The target was a type II toxin-antitoxin system RelE/ParE family toxin from Rhizobium.

Target sequence: MIALEFDKRFRKAVIALDDESRRRAQKALKLFMENPRHPSLNFEVVLSSANYFTILVDRSRRILLEAIDVKIYRVFDIGSHDYIYRKYG

Starting nanobody, numbered sequentially along the chain: QVQLVESGGGLVQAGGSLRLSCAASRRTDSIITMAWFRQAPGKEREFVAKILVVFGFITYGDSVKGRFTISRDKGKNTVYLQMDSLKPEDTAVYYCAASEYFYQSNTEEGFSYWGQGTQVTVSS

In silico complex, binder last:
Amino acid sequence: MIALEFDKRFRKAVIALDDESRRRAQKALKLFMENPRHPSLNFEVVLSSANYFTILVDRSRRILLEAIDVKIYRVFDIGSHDYIYRKYG
Amino acid sequence: QVQLVESGGGLVQAGGSLRLSCAASRRTDSIITMAWFRQAPGKEREFVAKILVVFGFITYGDSVKGRFTISRDKGKNTVYLQMDSLKPEDTAVYYCAASEYFYQSNTEEGFSYWGQGTQVTVSS
């Protein structure tokens, strides 16, 4: 069973989202906890040495995750593909 | 390190309402989930409601859905449980719980911090 921890950076960013984008982020994280390999998430490595991964929220946005432990992920940030890979890649 | 203090319990007639409060003492930046559980005499602790403070995502137990409302004070680490249309079977000790994690399961194992509980008694 996957558990989530939320970084302050992500908590602040999610407040700035409109309601639909916030709902999409919630849905993606819920699906990730149920089935991280679900095709719609496109779960992929950003930087393996830091245990950084992304999942898709929608066509324009990804959530940055850090694997802290076997079943625990820290939700770090949300943004465009280019933003995430430039900042964390 | 986090202390949770419940208040607002008491005796109420069936059909009535009560509002419970739970205040967290400190280290509030790390708490992301707060919940209510209840335990009637001779029964196991039952999940009532939880709120994921990041999204305001709320989950209710089936037995209270539609009658109970969980909410939080945005600027404070205080959660509330508004209990309406109370029934004698709602009689229990109500516990506030908190976690630094969000789990999908609604079991007590998902919560690291617990209050001492507040008694709610619903009379016929």

Nothing here was measured; all structures and outcomes were computed predictions.

The first round made two mutations in the binder, D29->S in CDR1 and F102->W in CDR3. D29 had formed a salt bridge with target K8 and a backbone hydrogen bond to target R11. F102 had rested on target M33 and shared a backbone-to-backbone hydrogen bond with target L4. With these mutations, predicted binding improved, and the variant became the running best. W102 kept the old contacts and also packed against the target's L4, F6 and K30. S29 kept the backbone bond but lost the salt bridge, and binder V54 lost contact with target R11. The larger indole ring plausibly buried enough extra surface to outweigh those losses, though the round did not separate the two mutations.

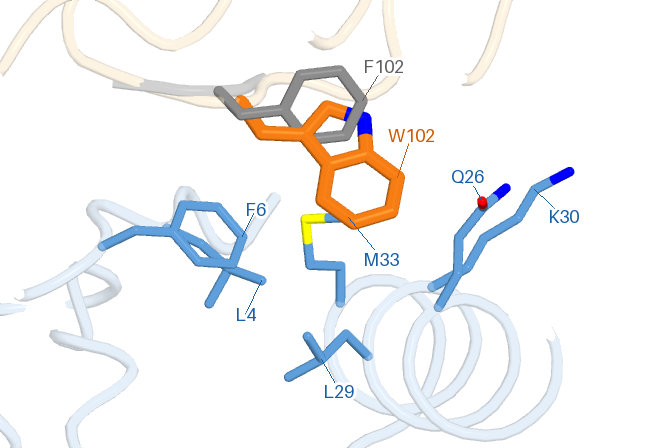
Binder F102->W among target L4, F6, Q26, L29, K30 and M33, with the old side chain gray, the new one orange and target residues blue. The close-ups each come from a single predicted structure, whose polar contacts are dashed; the text goes by what most predictions agree on, which may be fewer bonds.

The second round combined F55->L, E100->N and Q104->Y. F55, in CDR2, had nestled among the target's F6, F10, V14, R22, A25, Q26 and L29. In CDR3, E100 had only grazed target L4 and E5, while Q104 had lain against target M33 and hydrogen-bonded to target E34. From what the model said, the trio likely diminished binding greatly, and it was dropped. The binder could no longer be placed reliably, so there were no new contacts to read. Leucine may have underfilled the largely hydrophobic pocket around binder F55, but either of the other mutations could have contributed.

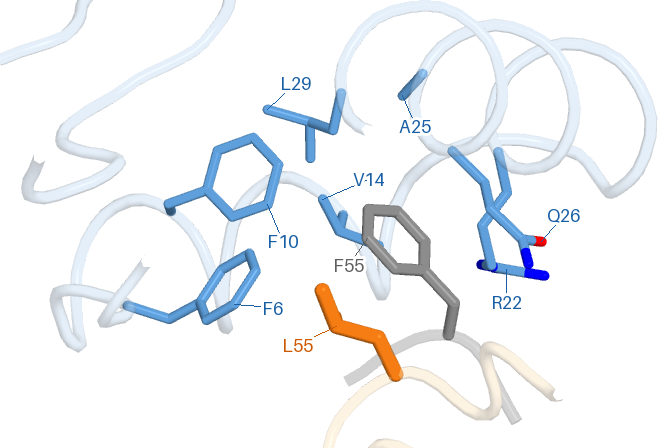
Binder F55->L with target F6, F10, V14, R22, A25, Q26 and L29.

The third round tried Q104->L alone, replacing the glutamine that touched target M33 and hydrogen-bonded to target E34. In comparison to the running best, this binder showed a large gain in predicted affinity, and the mutation was carried forward. L104 packed against the target's K30, M33 and E34. Lysine and glutamate have charged tips but hydrocarbon stems, and together with methionine those stems can form a greasy patch on a helix. Covering that patch was probably worth more than a hydrogen bond for which water could compete.

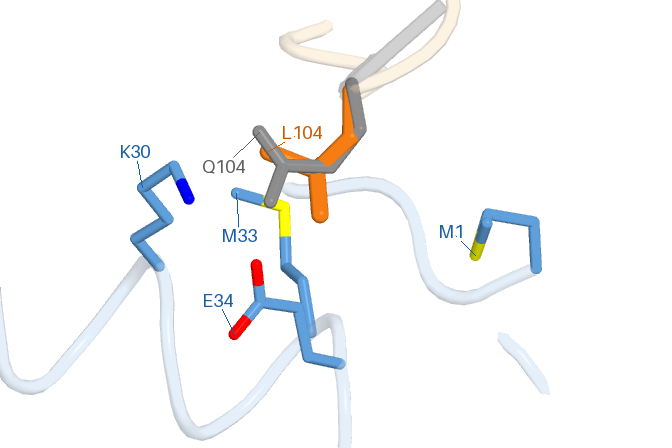
Binder Q104->L with target M1, K30, M33 and E34.

The fourth round made S29->R, S30->N and F55->D. S29 had made a backbone hydrogen bond to target R11, S30 had brushed the same arginine, and F55 had occupied the pocket lined by target F6, F10, V14 and L29. Relative to the running best, the mutations made the modelled interaction much weaker, and none was kept. No trustworthy arrangement of the complex emerged. Burying aspartate among nonpolar side chains is costly because its charge must shed water. That was a likely cause, although a new arginine near target K8 and R11 might also have been repelled.

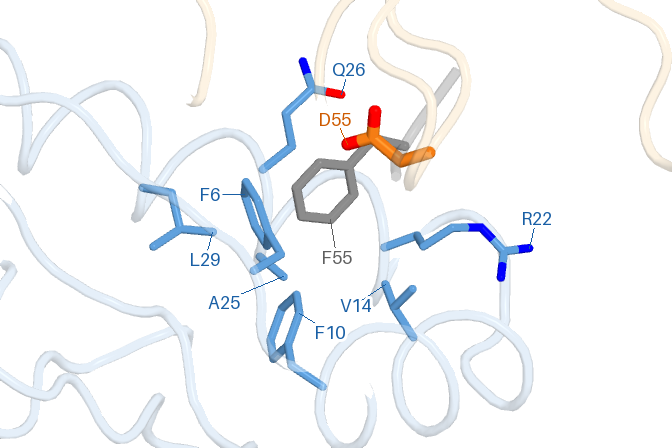
Binder F55->D, with the variant laid onto the earlier design's pose, among target F6, F10, V14, R22, A25, Q26 and L29.

The fifth round paired F55->T with Y101->L. F55 had filled its pocket, and Y101, in CDR3, had lain across the target's strand residues A3, L4, E5 and I72. The pair seemed to diminish predicted affinity sharply, so the running best stood. T55 touched only target Q26, to which it hydrogen-bonded, and L101 reached only target A3 and E5. Both smaller side chains covered less of the target than the rings they replaced, and the new hydrogen bond apparently could not compensate.

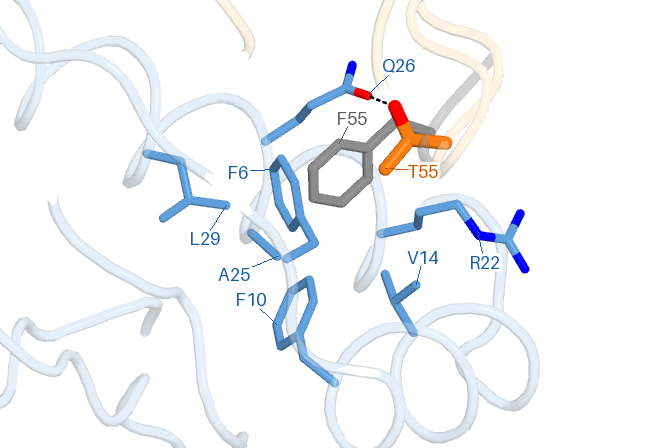
Binder F55->T with target F6, F10, V14, R22, A25, Q26 and L29.

The sixth round introduced I31->V in CDR1 and L52->Y in CDR2. I31 had made glancing contact with target R11, as had L52 with target F6. If tested, this variant was expected to come out far behind the running best, and it was set aside. V31 had no lasting contact, Y52 packed against target F6, and binder Y101 lost its contact with target L4. The bulky tyrosine may have nudged CDR3 out of position, but these modest changes did not fully explain so large a drop.

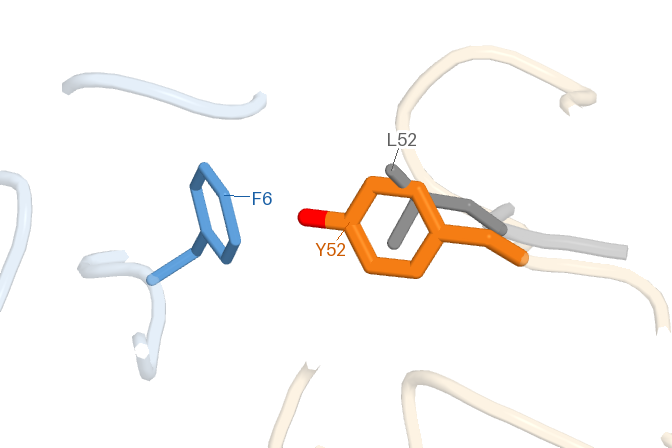
Binder L52->Y beside target F6.

The seventh round made I32->Y and Y101->W. I32, in CDR1, had leaned on target F6, and Y101 had covered target A3, L4, E5 and I72. With these mutations, computed binding weakened greatly, and both were discarded. The binder adopted a different pose, in which Y32 still met target F6 but W101 lay against the target's helical residues Q26, L29, K30 and M33. One reading was that the original arrangement had no room for one or both larger side chains.

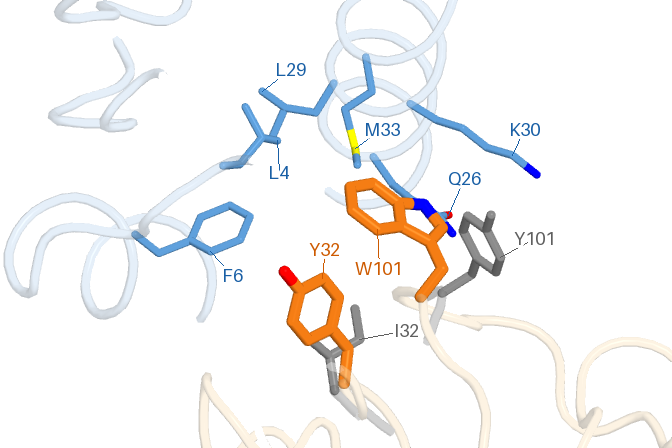
Binder Y101->W and I32->Y, with the old binder laid onto the new pose, among target L4, F6, Q26, L29, K30 and M33.

The eighth round combined F55->Y with W102->S. F55 had sat in its pocket, while W102 had bonded to the backbone of target L4 and pressed against target L4, F6, K30 and M33. According to the model, the pair likely reduced binding severely, and the running best was unchanged. The prediction settled on no dependable placement. Serine removed a broad packing surface, and tyrosine may have pushed a hydroxyl into nonpolar surroundings; the two effects could not be told apart.

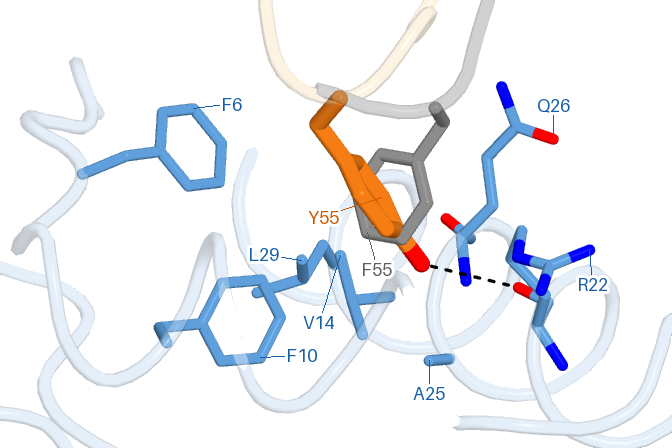
Binder F55->Y with target F6, F10, V14, R22, A25, Q26 and L29.

The ninth round tried S29->D, F57->L and W102->Q. S29 had held its backbone bond to target R11, F57 in CDR2 had rested on target Q26, and W102 had spanned target L4, F6, K30 and M33. Compared with the running best, this binder showed a loss of predicted affinity and was not kept. D29 regained the salt bridge with target K8, and L57 still touched target Q26. Q102 preserved the backbone bond to target L4 but packed only against target M33, and binder L104 lost target K30. The restored salt bridge apparently did not make up for the thinner packing.

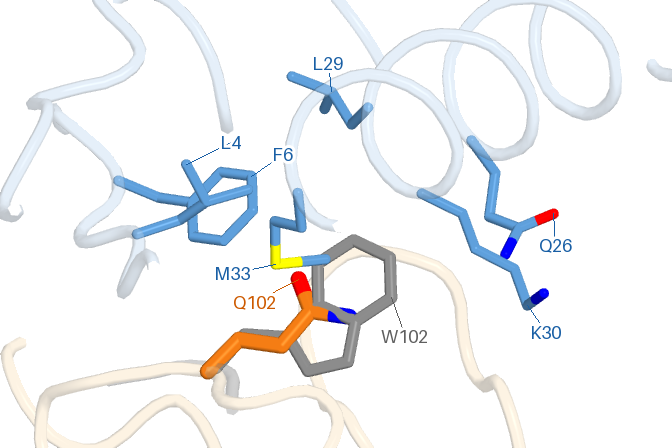
Binder W102->Q with target L4, F6, Q26, L29, K30 and M33.

The tenth round made only W102->L, replacing the ring that lay against target L4, F6, K30 and M33. Relative to the running best, it made the predicted interaction far weaker, so tryptophan stayed. L102 retained the backbone bond and touched target L4 and M33, but not F6 or K30. Binder Y101 also lost target L4, and binder L104 lost target K30. Hydrophobicity alone thus seemed insufficient: the wide ring probably both bridged the target's strand and helix and steadied its own neighbors. The contacts did not clearly explain why the earlier glutamine variant suffered less.

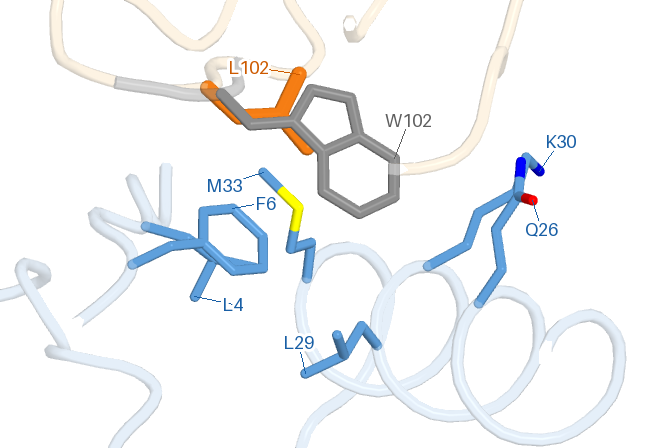
Binder W102->L with target L4, F6, Q26, L29, K30 and M33.

The eleventh round paired F57->S with S105->E. F57 had rested on target Q26, while S105, in CDR3, had no consistent partner. The pair seemed to enhance predicted affinity and became part of the running best. S57 hydrogen-bonded to target Q26, and E105 just reached target M1. A small hydroxyl may have suited the glutamine's polar amide better than a phenyl ring did, though the added negative charge could also have helped.

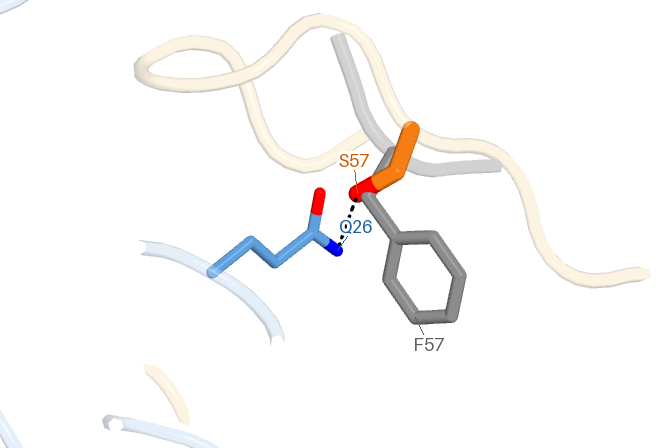
Binder F57->S beside target Q26.

The twelfth round tried S30->D, at a serine that only skimmed target R11. If tested, it was expected to come out about level with the running best, and it was not adopted. D30 skimmed R11 in much the same way. Placing opposite charges near each other produced no salt bridge, perhaps because both remained well solvated.

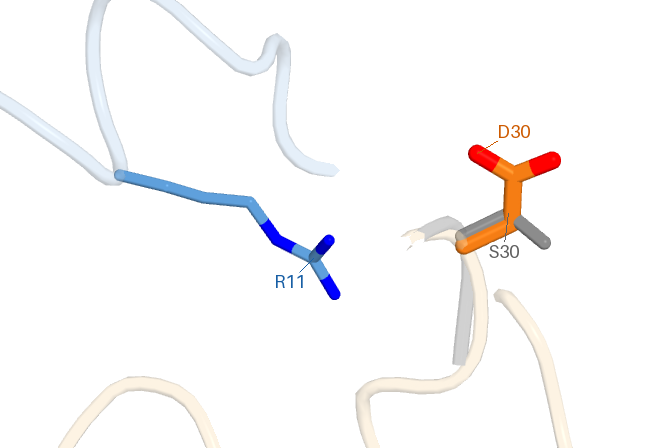
Binder S30->D beside target R11.

The thirteenth round made G110->A, at a CDR3 position with no persistent target contact. With this mutation, modelled binding held roughly steady, and glycine was retained. A110 also stayed clear of the target. Binder Y101 picked up contact with target A3, a touch that came and went between models and apparently mattered little.

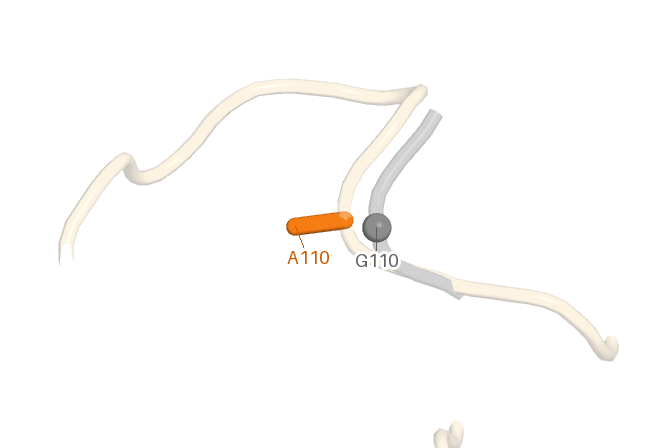
Binder G110->A, with no target residue close enough to be drawn.

The fourteenth round combined I32->V, V54->I and Y103->R. I32 had touched target F6, V54 in CDR2 had touched target F6 and F10, and Y103 in CDR3 had lain on target A3. From what the model said, the trio likely enhanced binding, and the variant became the running best. V32 and R103 kept their predecessors' contacts, I54 additionally reached target R11 and V14, and binder Y101 gained target A3. Isoleucine's extra carbon, extending along the target helix, offered the most visible explanation, but none of these mutations was tried alone.

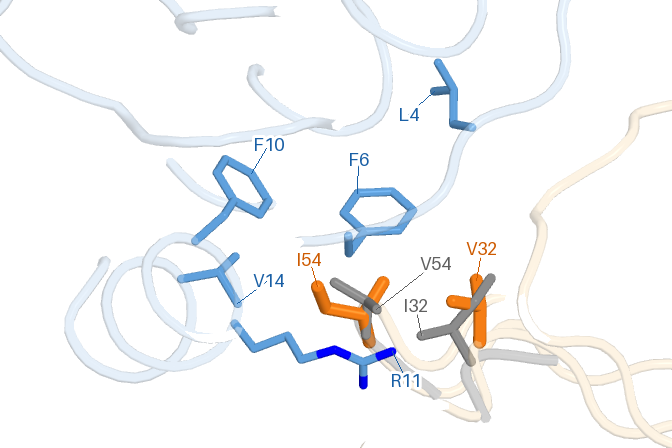
Binder V54->I and I32->V with target L4, F6, F10, R11 and V14.

The fifteenth round applied S30->D to this new background, where S30 made a backbone hydrogen bond to target R11. In comparison to the running best, the variant showed essentially no change in predicted affinity, and serine stayed. D30 made only faint contact with R11, suggesting that the bond contributed little or that charge attraction offset its loss.

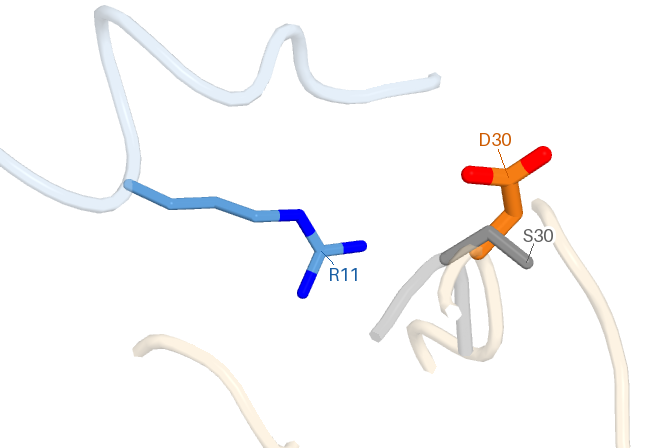
Binder S30->D with target R11.

The sixteenth round joined T28->L to S30->D. T28, in CDR1, had made no regular contact, and S30 had its backbone bond to target R11. Relative to the running best, the pair made the computed interaction neither appreciably stronger nor weaker, and was left behind. L28 found no partner, and D30 merely grazed R11. The added hydrophobic side chain presumably had no target surface to cover.

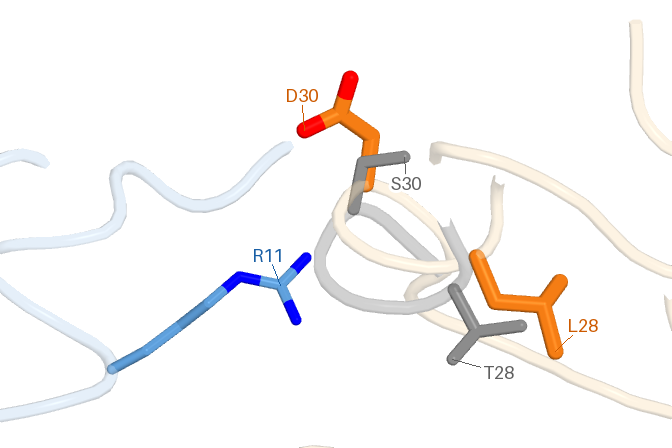
Binder S30->D and T28->L with target R11.

The seventeenth round combined S30->D with I58->T. S30 had bonded to target R11 as before, and I58, in CDR2, had not steadily engaged the target. The pair seemed to leave predicted affinity about intact, and the running best remained. D30 kept the backbone bond this time, while T58 stayed off the interface. Similar outcomes with and without that bond suggested that it was not decisive.

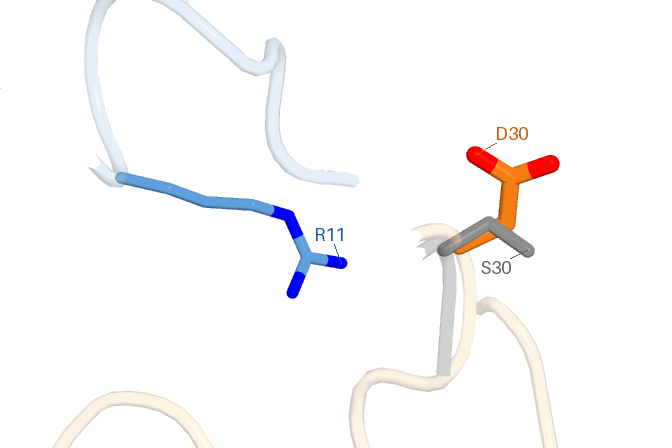
Binder S30->D next to target R11.

The best design overall came from the fourteenth round and carried D29->S, I32->V, V54->I, F57->S, F102->W, Y103->R, Q104->L and S105->E. It was predicted to bind far better than the starting nanobody, and its interface was modelled with confidence.

Final sequence: QVQLVESGGGLVQAGGSLRLSCAASRRTSSIVTMAWFRQAPGKEREFVAKILVIFGSITYGDSVKGRFTISRDKGKNTVYLQMDSLKPEDTAVYYCAASEYWRLENTEEGFSYWGQGTQVTVSS

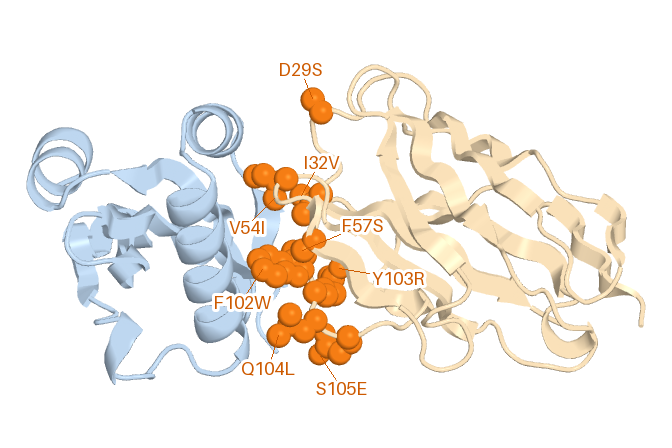
The whole final complex, with the target pale blue, the binder pale orange and the side chains that differ from the start as orange spheres.

Taken together, the predictions favored a binder that covered the nonpolar surface between the target's first strand and its helices. The clearest evidence concerned binder positions 102 and 104, each mutated alone. Position 102 called for tryptophan, bonded to the backbone of target L4 and reaching target F6, K30 and M33. Position 104 did better with leucine than with glutamine against target K30, M33 and E34. Binder F55, in the pocket around target F6, F10, V14 and L29, and binder Y101, across target A3, L4, E5 and I72, also appeared to be anchors. Every variant that replaced either fared far worse, though always alongside other mutations.

Around that core, the favored combinations gave the binder aliphatic V32 and I54 against target F6 and a small polar S57 beside target Q26. Binder residues 29 to 31 held target R11 through backbone hydrogen bonds, and a salt bridge to target K8 appeared dispensable. The changes to L28, D30, T58 and A110 in the binder offered no predicted advantage. The predictions argued against shrinking the binder's aromatic anchors, putting polarity or charge at its position 55 and, more tentatively, adding bulkier rings at its positions 32, 52 or 101.